# A Nanobody Against a Toxin

The target is a toxin, or possibly one domain of it, with the sequence: MIKFEFDENKSRSNLEKHGIDFHTAQGLWNDSDLIEIPANTSDEPRYLVVGLLNGKHWSGVITYRGTNIRIISVRRSRKAEVSLYESA

The starting nanobody, numbered sequentially along its chain, is: QVQLVESGGGLVQAGGSLRLSCAASGRTSSINATAWFRQAPGKEREFVAAVFRSGAAVYADSVKGRFTISRDNAKNTVFLQMNSLKPEDTAVYYCAALLGSGRTLPEGRMDYWGQGTQVTVSS

Structure prediction before any mutation:
């Protein structure tokens, strides 16, 4: 069972800015074609995920806290990210 | 079932170039992605670049514009062309293979690893 964590204030601002909150974004992990790639690092490793949710491509930045997925941000996928998702 | 052998490492001056090779043998038709990782002394292994069977490539931000990953399917070999090398690129470079239909590239998801090749960039 996948467990998620995130900052509720960031989830709300993400909804205002990008049209999706982090509760809804968890549905990306139901996409069996979800792609996950290491992203440029800060102090802790980050990963970019690209997937389909409700007919749209979304890109999320995540990190791991033990086995939990911490969602950092989510936005509509850019054209290059959609191309990677579809061509991989 | 799959064996990976890196080659092409060595000592090079800053600003120089090297080309690494990752030769795959065994059941190579099952490889969906080949990736390069690197590990500097005292640091965790980090992602460098990957190429999928389709030809799609992805790069770490630190190497974009300087490194190019490519694949020669006829020879089951993946290359990493490294240009404009910096002392910070000094590391052991490992190739890794992801089998099947897998699309997750973090280092813990790789199915096979090579033994590594040393790259040293002098200032």
């Amino acid at each position: 069972m996948i467990k998620f964590e995130f900052d509720e204030n960031k989830s709300r601002s993400n909804l205002e800015k990008h049209g999706i909150d982090f509760h809804t974004a968890q549905g990306l992990w139901n996409d069996s074609d979800l792609i996950e790639i290491p992203a440029n690092t800060s102090d802790e490793p980050r990963y970019l995920v690209v997937g389909l949710l409700n007919g749209k491509h979304w890109s999320g930045v995540i990190t791991y806290r033990g086995t939990n997925i911490r969602i950092i941000s989510v936005r509509r996928s850019r054209k290059a990210e959609v191309s990677l998702y579809e061509s991989a | 079932q799959v064996q990976l052998v890196e080659s092409g490492g060595g000592l090079v001056q800053a600003g120089g170039s090297l080309r690494l090779s990752c030769a795959a043998s065994g059941r190579t038709s099952s490889i969906n992605a080949t990736a390069w990782f690197r590990q500097a002394p005292g640091k965790e292994r980090e992602f460098v670049a990957a190429v999928f069977r389709s030809g799609a490539a992805v790069y770490a931000d630190s190497v974009k514009g300087r490194f190019t990953i490519s694949r020669d399917n006829a020879k089951n070999t993946v290359f990493l062309q490294m240009n404009s090398l910096k002392p910070e690129d000094t590391a052991v470079y490992y190739c890794a293979a992801l089998l099947g239909s897998g699309r997750t590239l973090p280092e813990g998801r790789m199915d096979y690893w090579g033994q590594g090749t040393q790259v040293t960039v002098s200032s």

All structures and changes in binding described here come from computer prediction; none was measured in the laboratory.

## Step 1: L105E

The starting design is the first baseline. Its Leu105, in CDR3, shares a backbone-to-backbone hydrogen bond with the target's Glu36. With glutamate in this position, predicted affinity is much lower, and the calculation cannot place the nanobody with confidence. Glutamate has the same backbone groups as leucine, so the side chain is the likely cause: it removes a hydrophobic surface and brings a negative charge near Glu36.

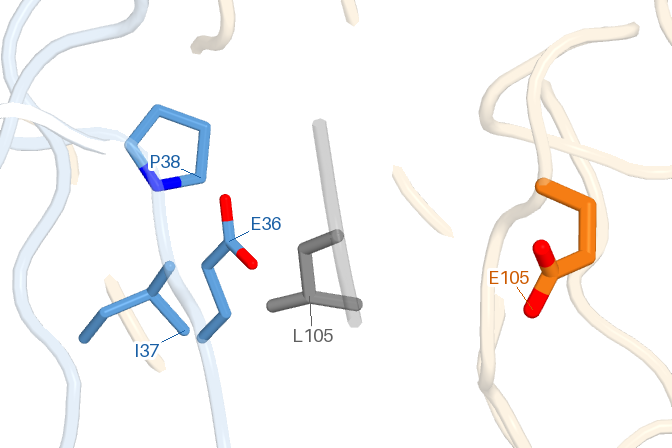
L105E is laid onto the baseline pose beside target Glu36, Ile37 and Pro38, with the old side chain gray, the new one orange and the target's residues blue. The close-ups each come from a single predicted structure, whose polar contacts are dashed; only those that persist from model to model count as bonds in the text.

## Step 2: S54P/E107M

Ser54, in the binder's CDR2, donates a hydrogen bond to the backbone of target Ser87, while Glu107 in CDR3 has no lasting contact with the toxin. The pair of replacements is predicted to impair binding. Pro54 rests against target Ala88 but has no hydroxyl to bond with Ser87, and Met107 finds no steady partner. The missing bond is a plausible cause, although the two effects cannot be separated.

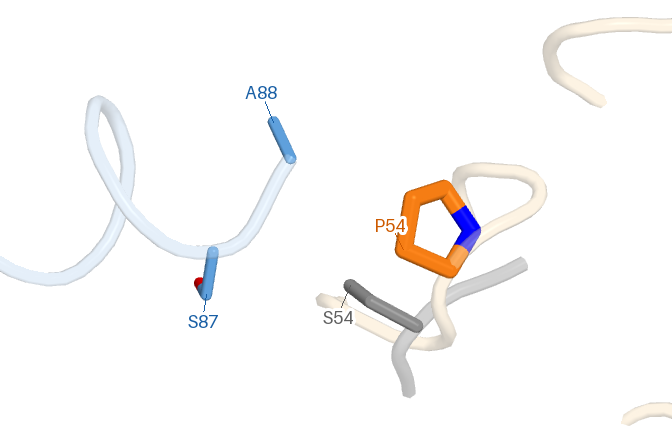
S54P is shown with target Ser87 and Ala88.

## Step 3: F52Y

The binder's Phe52, in CDR2, lies against Leu84 and Ala88 at the toxin's C-terminal end. Adding a hydroxyl to its ring is strongly disfavored by the calculation. Tyrosine keeps both contacts, but the backbone hydrogen bond between binder Arg103 and target Glu36 disappears. The nonpolar site may have no room for the hydroxyl, forcing a shift that reaches CDR3.

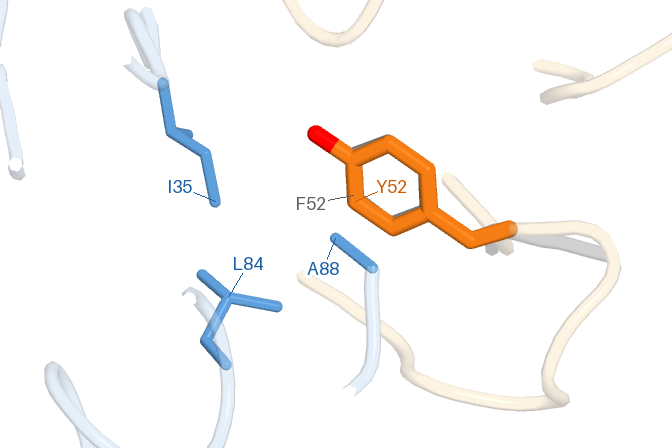
F52Y is shown among target Ile35, Leu84 and Ala88.

## Step 4: F52L

Leucine now takes the place of the same ring that meets target Leu84 and Ala88. Predicted affinity falls sharply, and no reliable arrangement of the complex emerges. Taken with step 3, this suggests that hydrophobicity alone is insufficient and that the size and flat shape of phenylalanine matter.

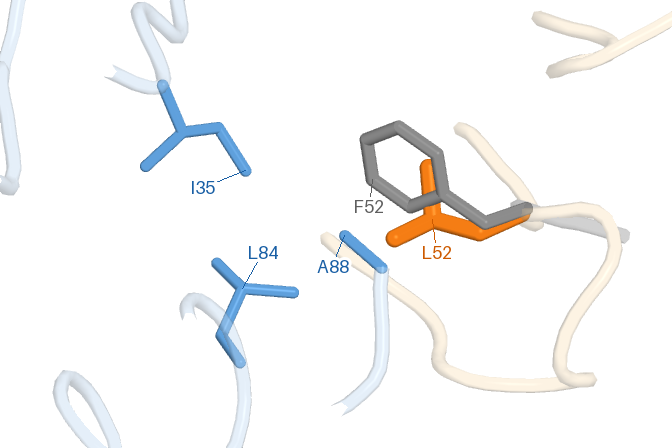
F52L is laid onto the baseline pose near target Ile35, Leu84 and Ala88.

## Step 5: A56N/R103S

Ala56, in CDR2, sits against target Ser87. Arg103, in CDR3, hydrogen-bonds to the backbones of target Asp33 and Tyr85, leans on Asp33 and Ile35, and pairs its own backbone with that of Glu36. Together the replacements are predicted to be very harmful, leaving the binding pose uncertain. Serine is too short to span arginine's partners, and asparagine may crowd Ser87, but this step cannot divide the loss between them.

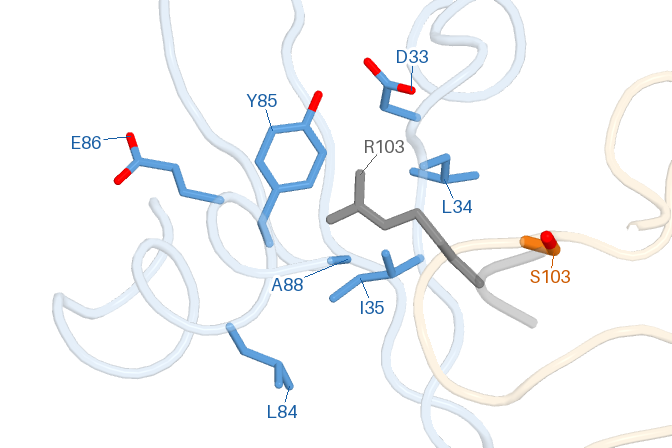
R103S is shown with nearby target residues, including Asp33, Ile35 and Tyr85.

## Step 6: R103F

Here the binder's Arg103, which links target Asp33 and Ile35 with Tyr85, is replaced on its own. Phenylalanine is predicted to impair binding severely, and the complex has no dependable pose. A ring supplies bulk, but it cannot donate hydrogen bonds to backbone carbonyls or complement the acidic Asp33. The site probably needs arginine's polar tip.

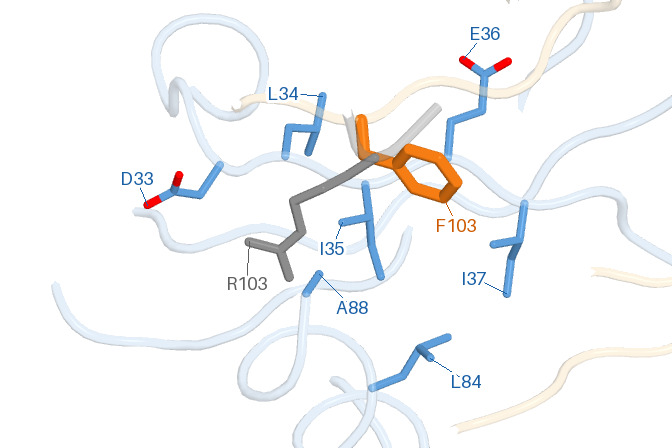
R103F is shown with nearby target residues, including Asp33, Ile35 and Glu36.

## Step 7: L105D

Aspartate replaces the binder's Leu105, whose backbone pairs with target Glu36. The calculation strongly disfavors it and settles on no convincing pose. Both acidic residues have now given the same result, consistent with a poor setting for negative charge beside Glu36 and the nonpolar Ile37 and Pro38.

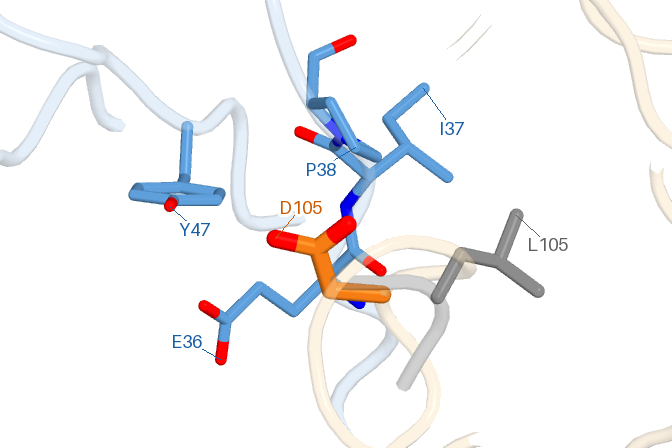
L105D is laid onto the baseline pose near target Glu36, Ile37, Pro38 and Tyr47.

## Step 8: S54T

The binder's Ser54, which hydrogen-bonds to the backbone of target Ser87, gains a methyl group by becoming threonine. Predicted affinity is higher. Thr54 keeps the bond and also nestles against target Ala88, so it appears to add a small nonpolar contact without giving up the polar one. S54T is carried forward in the new baseline.

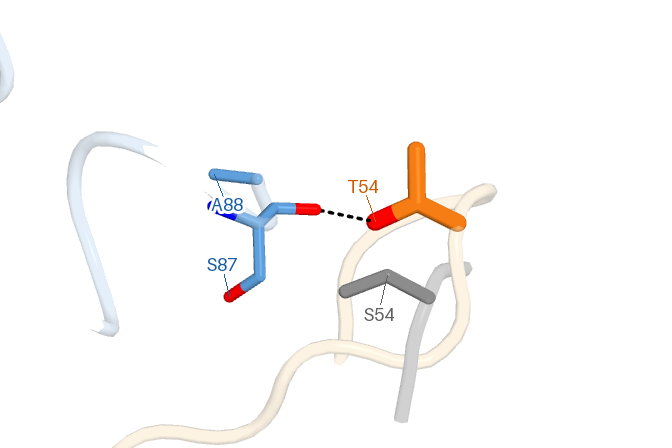
S54T is shown beside target Ser87 and Ala88.

## Step 9: L105A

Alanine shortens the binder's Leu105, the backbone partner of target Glu36, to a methyl group. This is predicted to be very harmful, and the nanobody's placement becomes unreliable. Because alanine is neutral, charge cannot be the whole explanation at this position. All the variants so far lack a large hydrophobic side chain, which may steady the loop beside target Ile37 and Pro38.

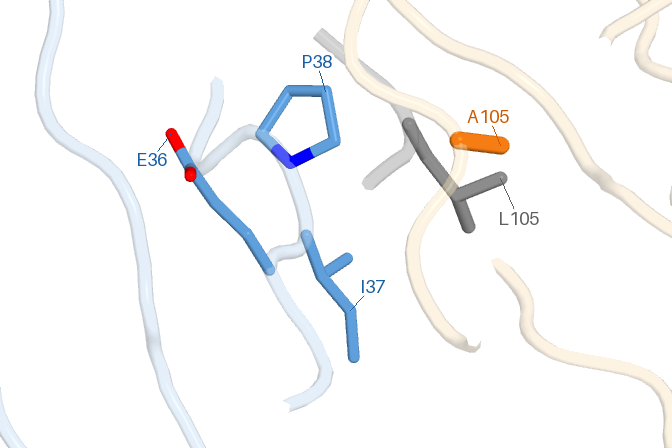
L105A is laid onto the baseline pose beside target Glu36, Ile37 and Pro38.

## Step 10: R109I

Arg109, in the binder's CDR3, only grazes target Tyr64. With isoleucine, predicted affinity is far lower and no trustworthy pose is found. So faint a contact does not explain the loss. Arginine may support the loop's shape or contribute a useful charge near an acidic surface, but both ideas are conjecture.

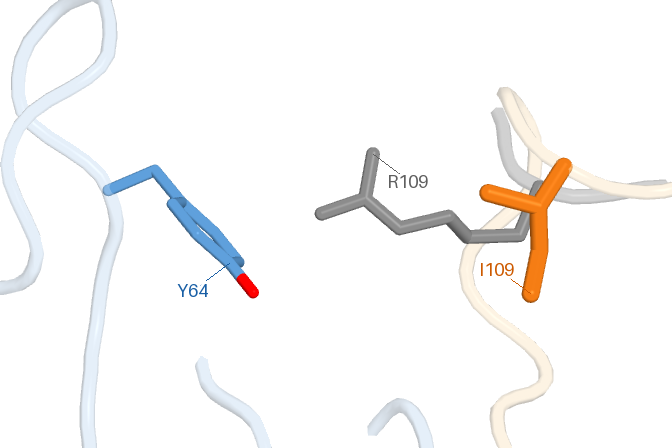
R109I is shown with target Tyr64.

## Step 11: A56L

The binder's Ala56, lying against target Ser87, is enlarged to leucine. The replacement is predicted to impair binding greatly. Leu56 reaches target Leu84 and Ala88 as well as Ser87, but binder Val58 loses its contact with Leu84. The larger side chain probably wedges into an already fitted surface and displaces its neighbor, so extra contact need not mean a better fit.

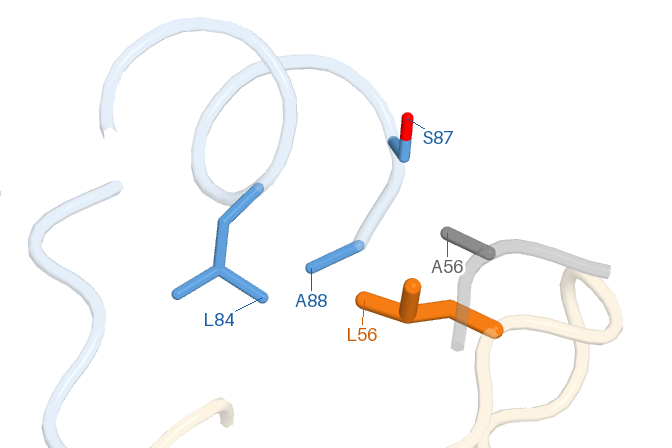
A56L is shown against target Leu84, Ser87 and Ala88.

## Step 12: V58G

Val58, in the binder's CDR2, touches both Ile37 in a target strand and Leu84 in a target helix. Removing its side chain is heavily disfavored by the calculation, which no longer yields a confident complex. Valine likely fills the space between these hydrophobic residues, whereas glycine would leave a gap and loosen the backbone.

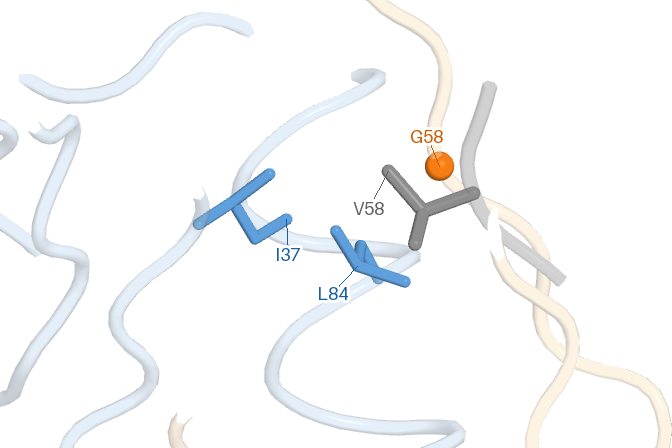
V58G is shown with target Ile37 and Leu84.

## Step 13: A56G

Glycine removes the methyl group with which binder Ala56 meets target Ser87. Predicted affinity is much lower. Gly56 merely brushes Leu84 and Ser87. Elsewhere, binder Thr54 moves against Ser87, and Arg103 exchanges a salt bridge to target Asp33, present in this baseline, for a hydrogen bond to the backbone of Ala88. With leucine also disfavored, the space seems best matched to a methyl group.

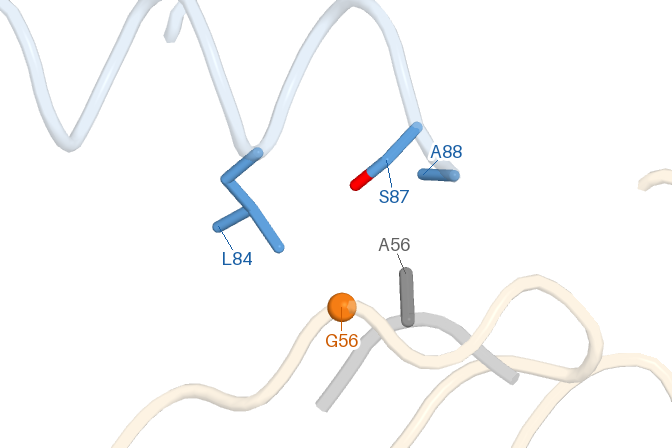
A56G is shown near target Leu84, Ser87 and Ala88.

## Step 14: R103T

Threonine replaces binder Arg103, which in this baseline forms the Asp33 salt bridge alongside its contacts with target Ile35, Glu36 and Tyr85. The change is predicted to be very harmful, and the pose is left unresolved. Threonine is polar but short, and phenylalanine was large but nonpolar. Arginine's advantage probably lies in combining reach, positive charge and hydrogen-bond donors.

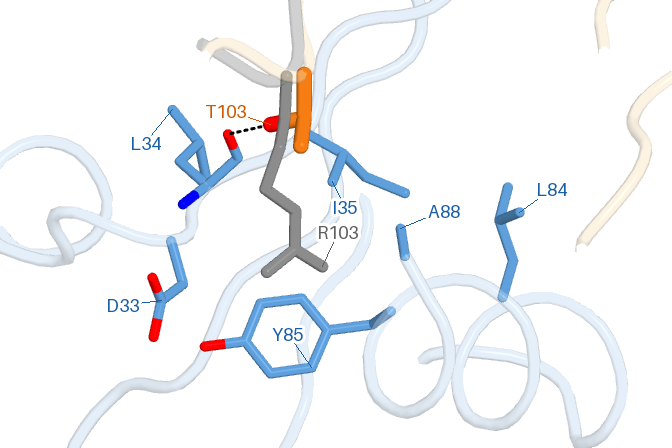
R103T is shown with nearby target residues, including Asp33, Ile35 and Tyr85.

## Step 15: P106R

Pro106, in the binder's CDR3, rests against target Glu36 and Tyr47. Arginine here is predicted to improve binding greatly. It forms a salt bridge with Glu36, lies against Tyr47 and Tyr64, and hydrogen-bonds to Tyr64. Meanwhile, binder Arg103 trades its Asp33 salt bridge for a bond to the backbone of target Ala88. A long, positively charged side chain seems well suited to a patch where an acid adjoins aromatic rings. P106R joins S54T in the baseline.

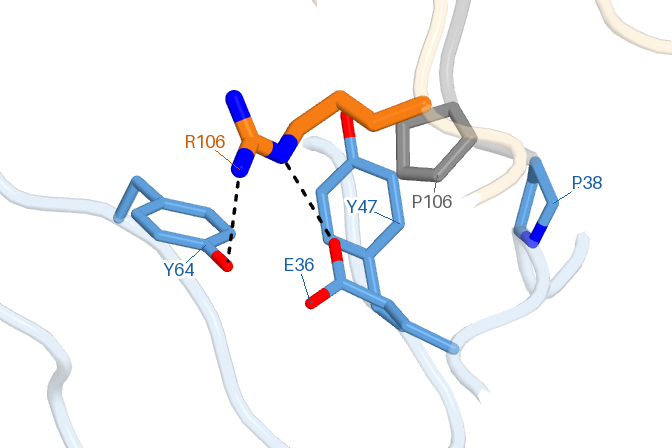
P106R is shown among target Glu36, Pro38, Tyr47 and Tyr64.

## Step 16: A57M

The binder's Ala57, in CDR2, makes only glancing contact with target Leu84. Methionine is predicted to be harmless, with binding essentially unchanged. Its contact with Leu84 is just as marginal, suggesting that the added length points away from the interface. The baseline keeps alanine.

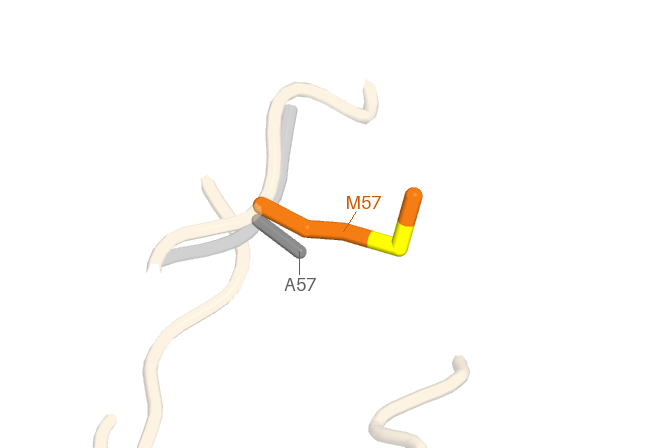
A57M is shown with no target residue close enough to be drawn.

## Step 17: T54L

Leucine replaces binder Thr54, which bonds to the backbone of target Ser87 and touches Ala88. Predicted affinity is lower. Leu54 lies against Ser87 without a hydrogen bond, while binder Arg103 leaves Ala88 and regains its salt bridge with Asp33. Like proline in step 2, leucine lacks a hydroxyl, which supports the inference that this position needs a small hydrogen-bond donor.

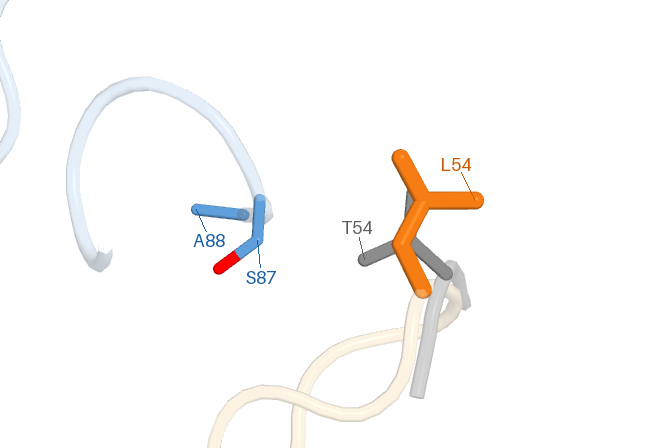
T54L is shown beside target Ser87 and Ala88.

## Step 18: T104S/L105F

In the binder's CDR3, Thr104 leans on target Glu36, while Leu105 pairs with the Glu36 backbone and, in this baseline, touches Ile37. The two replacements together are favored by the calculation. Ser104 hydrogen-bonds to Glu36, and Phe105 keeps the backbone bond while resting on Pro38. The binder's framework residue Phe47 gains contact with Ile37. Arg103 again shifts from Ala88 to the Asp33 salt bridge, and Arg106 loses its salt bridge with Glu36.

An aromatic ring against proline fits the apparent need for hydrophobic bulk at position 105, and serine offers Glu36 a polar partner. Neither replacement is tested alone, so the gain belongs to the pair, and both enter the baseline.

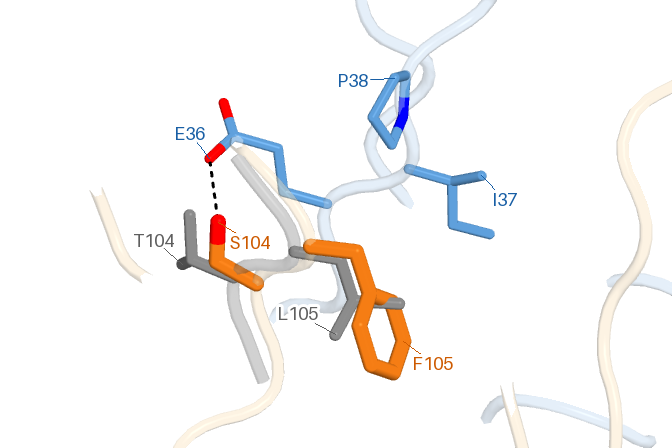
T104S/L105F is shown along target Glu36, Ile37 and Pro38.

## Step 19: F52L

Binder Phe52, still against target Leu84 and Ala88, is changed to leucine in the current baseline. The replacement is predicted to impair binding, though less severely than in step 4. Leu52 touches Leu84, Ser87 and Ala88, but its neighbors rearrange: binder Thr54 moves from Ala88 to Ser87, Ala56 loses Ser87, and Arg103 leaves the Asp33 salt bridge for Ala88. The replacements adopted since step 4 may hold the complex together, yet phenylalanine still appears to fit best. The baseline is unchanged.

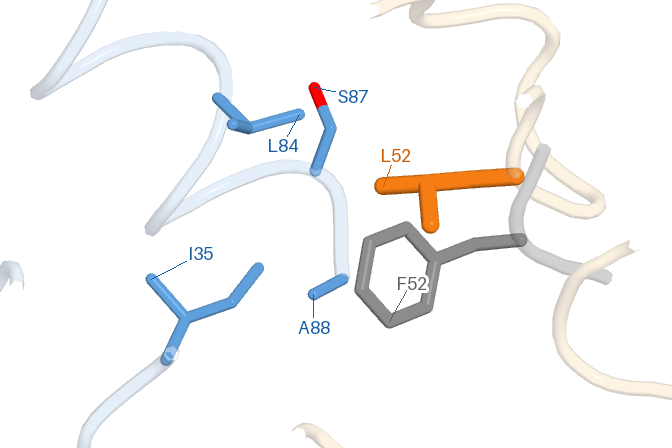
F52L is shown among target Ile35, Leu84, Ser87 and Ala88.

## The resulting design

The best design is the baseline reached in step 18, carrying S54T/T104S/L105F/P106R. Its predicted affinity is much higher than that of the starting nanobody, and its interface is modelled with confidence.

Its sequence is: QVQLVESGGGLVQAGGSLRLSCAASGRTSSINATAWFRQAPGKEREFVAAVFRTGAAVYADSVKGRFTISRDNAKNTVFLQMNSLKPEDTAVYYCAALLGSGRSFREGRMDYWGQGTQVTVSS

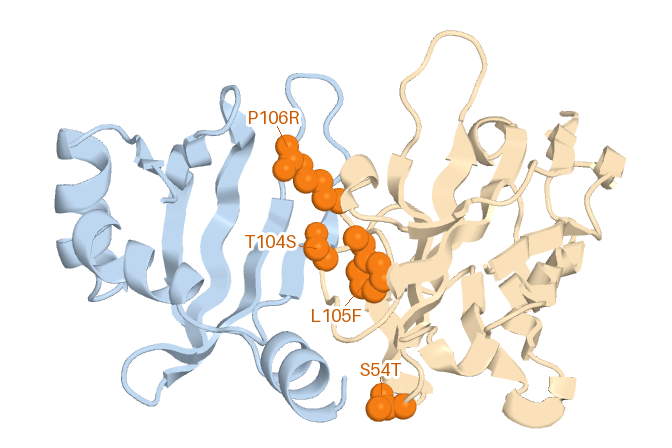
The final complex is shown with the target pale blue, the binder pale orange and the side chains that differ from the start as orange spheres.

## What this target asks of a binder

The predictions favor a binder that engages two neighboring surfaces. On the first, the toxin's segment from Asp33 to Pro38, CDR3 pairs its backbone with Glu36 through positions 103 and 105. Position 103 favors arginine, which reaches Asp33 and the Tyr85 backbone. Position 105 favors a large hydrophobic residue, with phenylalanine preferred in combination with Ser104, and the binder's Phe47 also covers target Ile37 and Pro38. Arginine at 106 gives the largest predicted gain. Its contacts with target Tyr47 and Tyr64 persist in the final design, whereas its salt bridge does not.

On the second surface, from target Leu84 to Ala88, the calculation favors a precise fit by CDR2: phenylalanine at 52, threonine at 54 to bond with the Ser87 backbone, alanine at 56, and valine at 58 between Ile37 and Leu84. Position 57 tolerates methionine without predicted benefit.

The predictions argue against acidic or very small residues at binder position 105, tyrosine or leucine at 52, loss of the hydroxyl at 54, leucine or glycine at 56, and glycine at 58. They also favor keeping arginine at 103 and at 109, even though the latter has little direct contact with the toxin.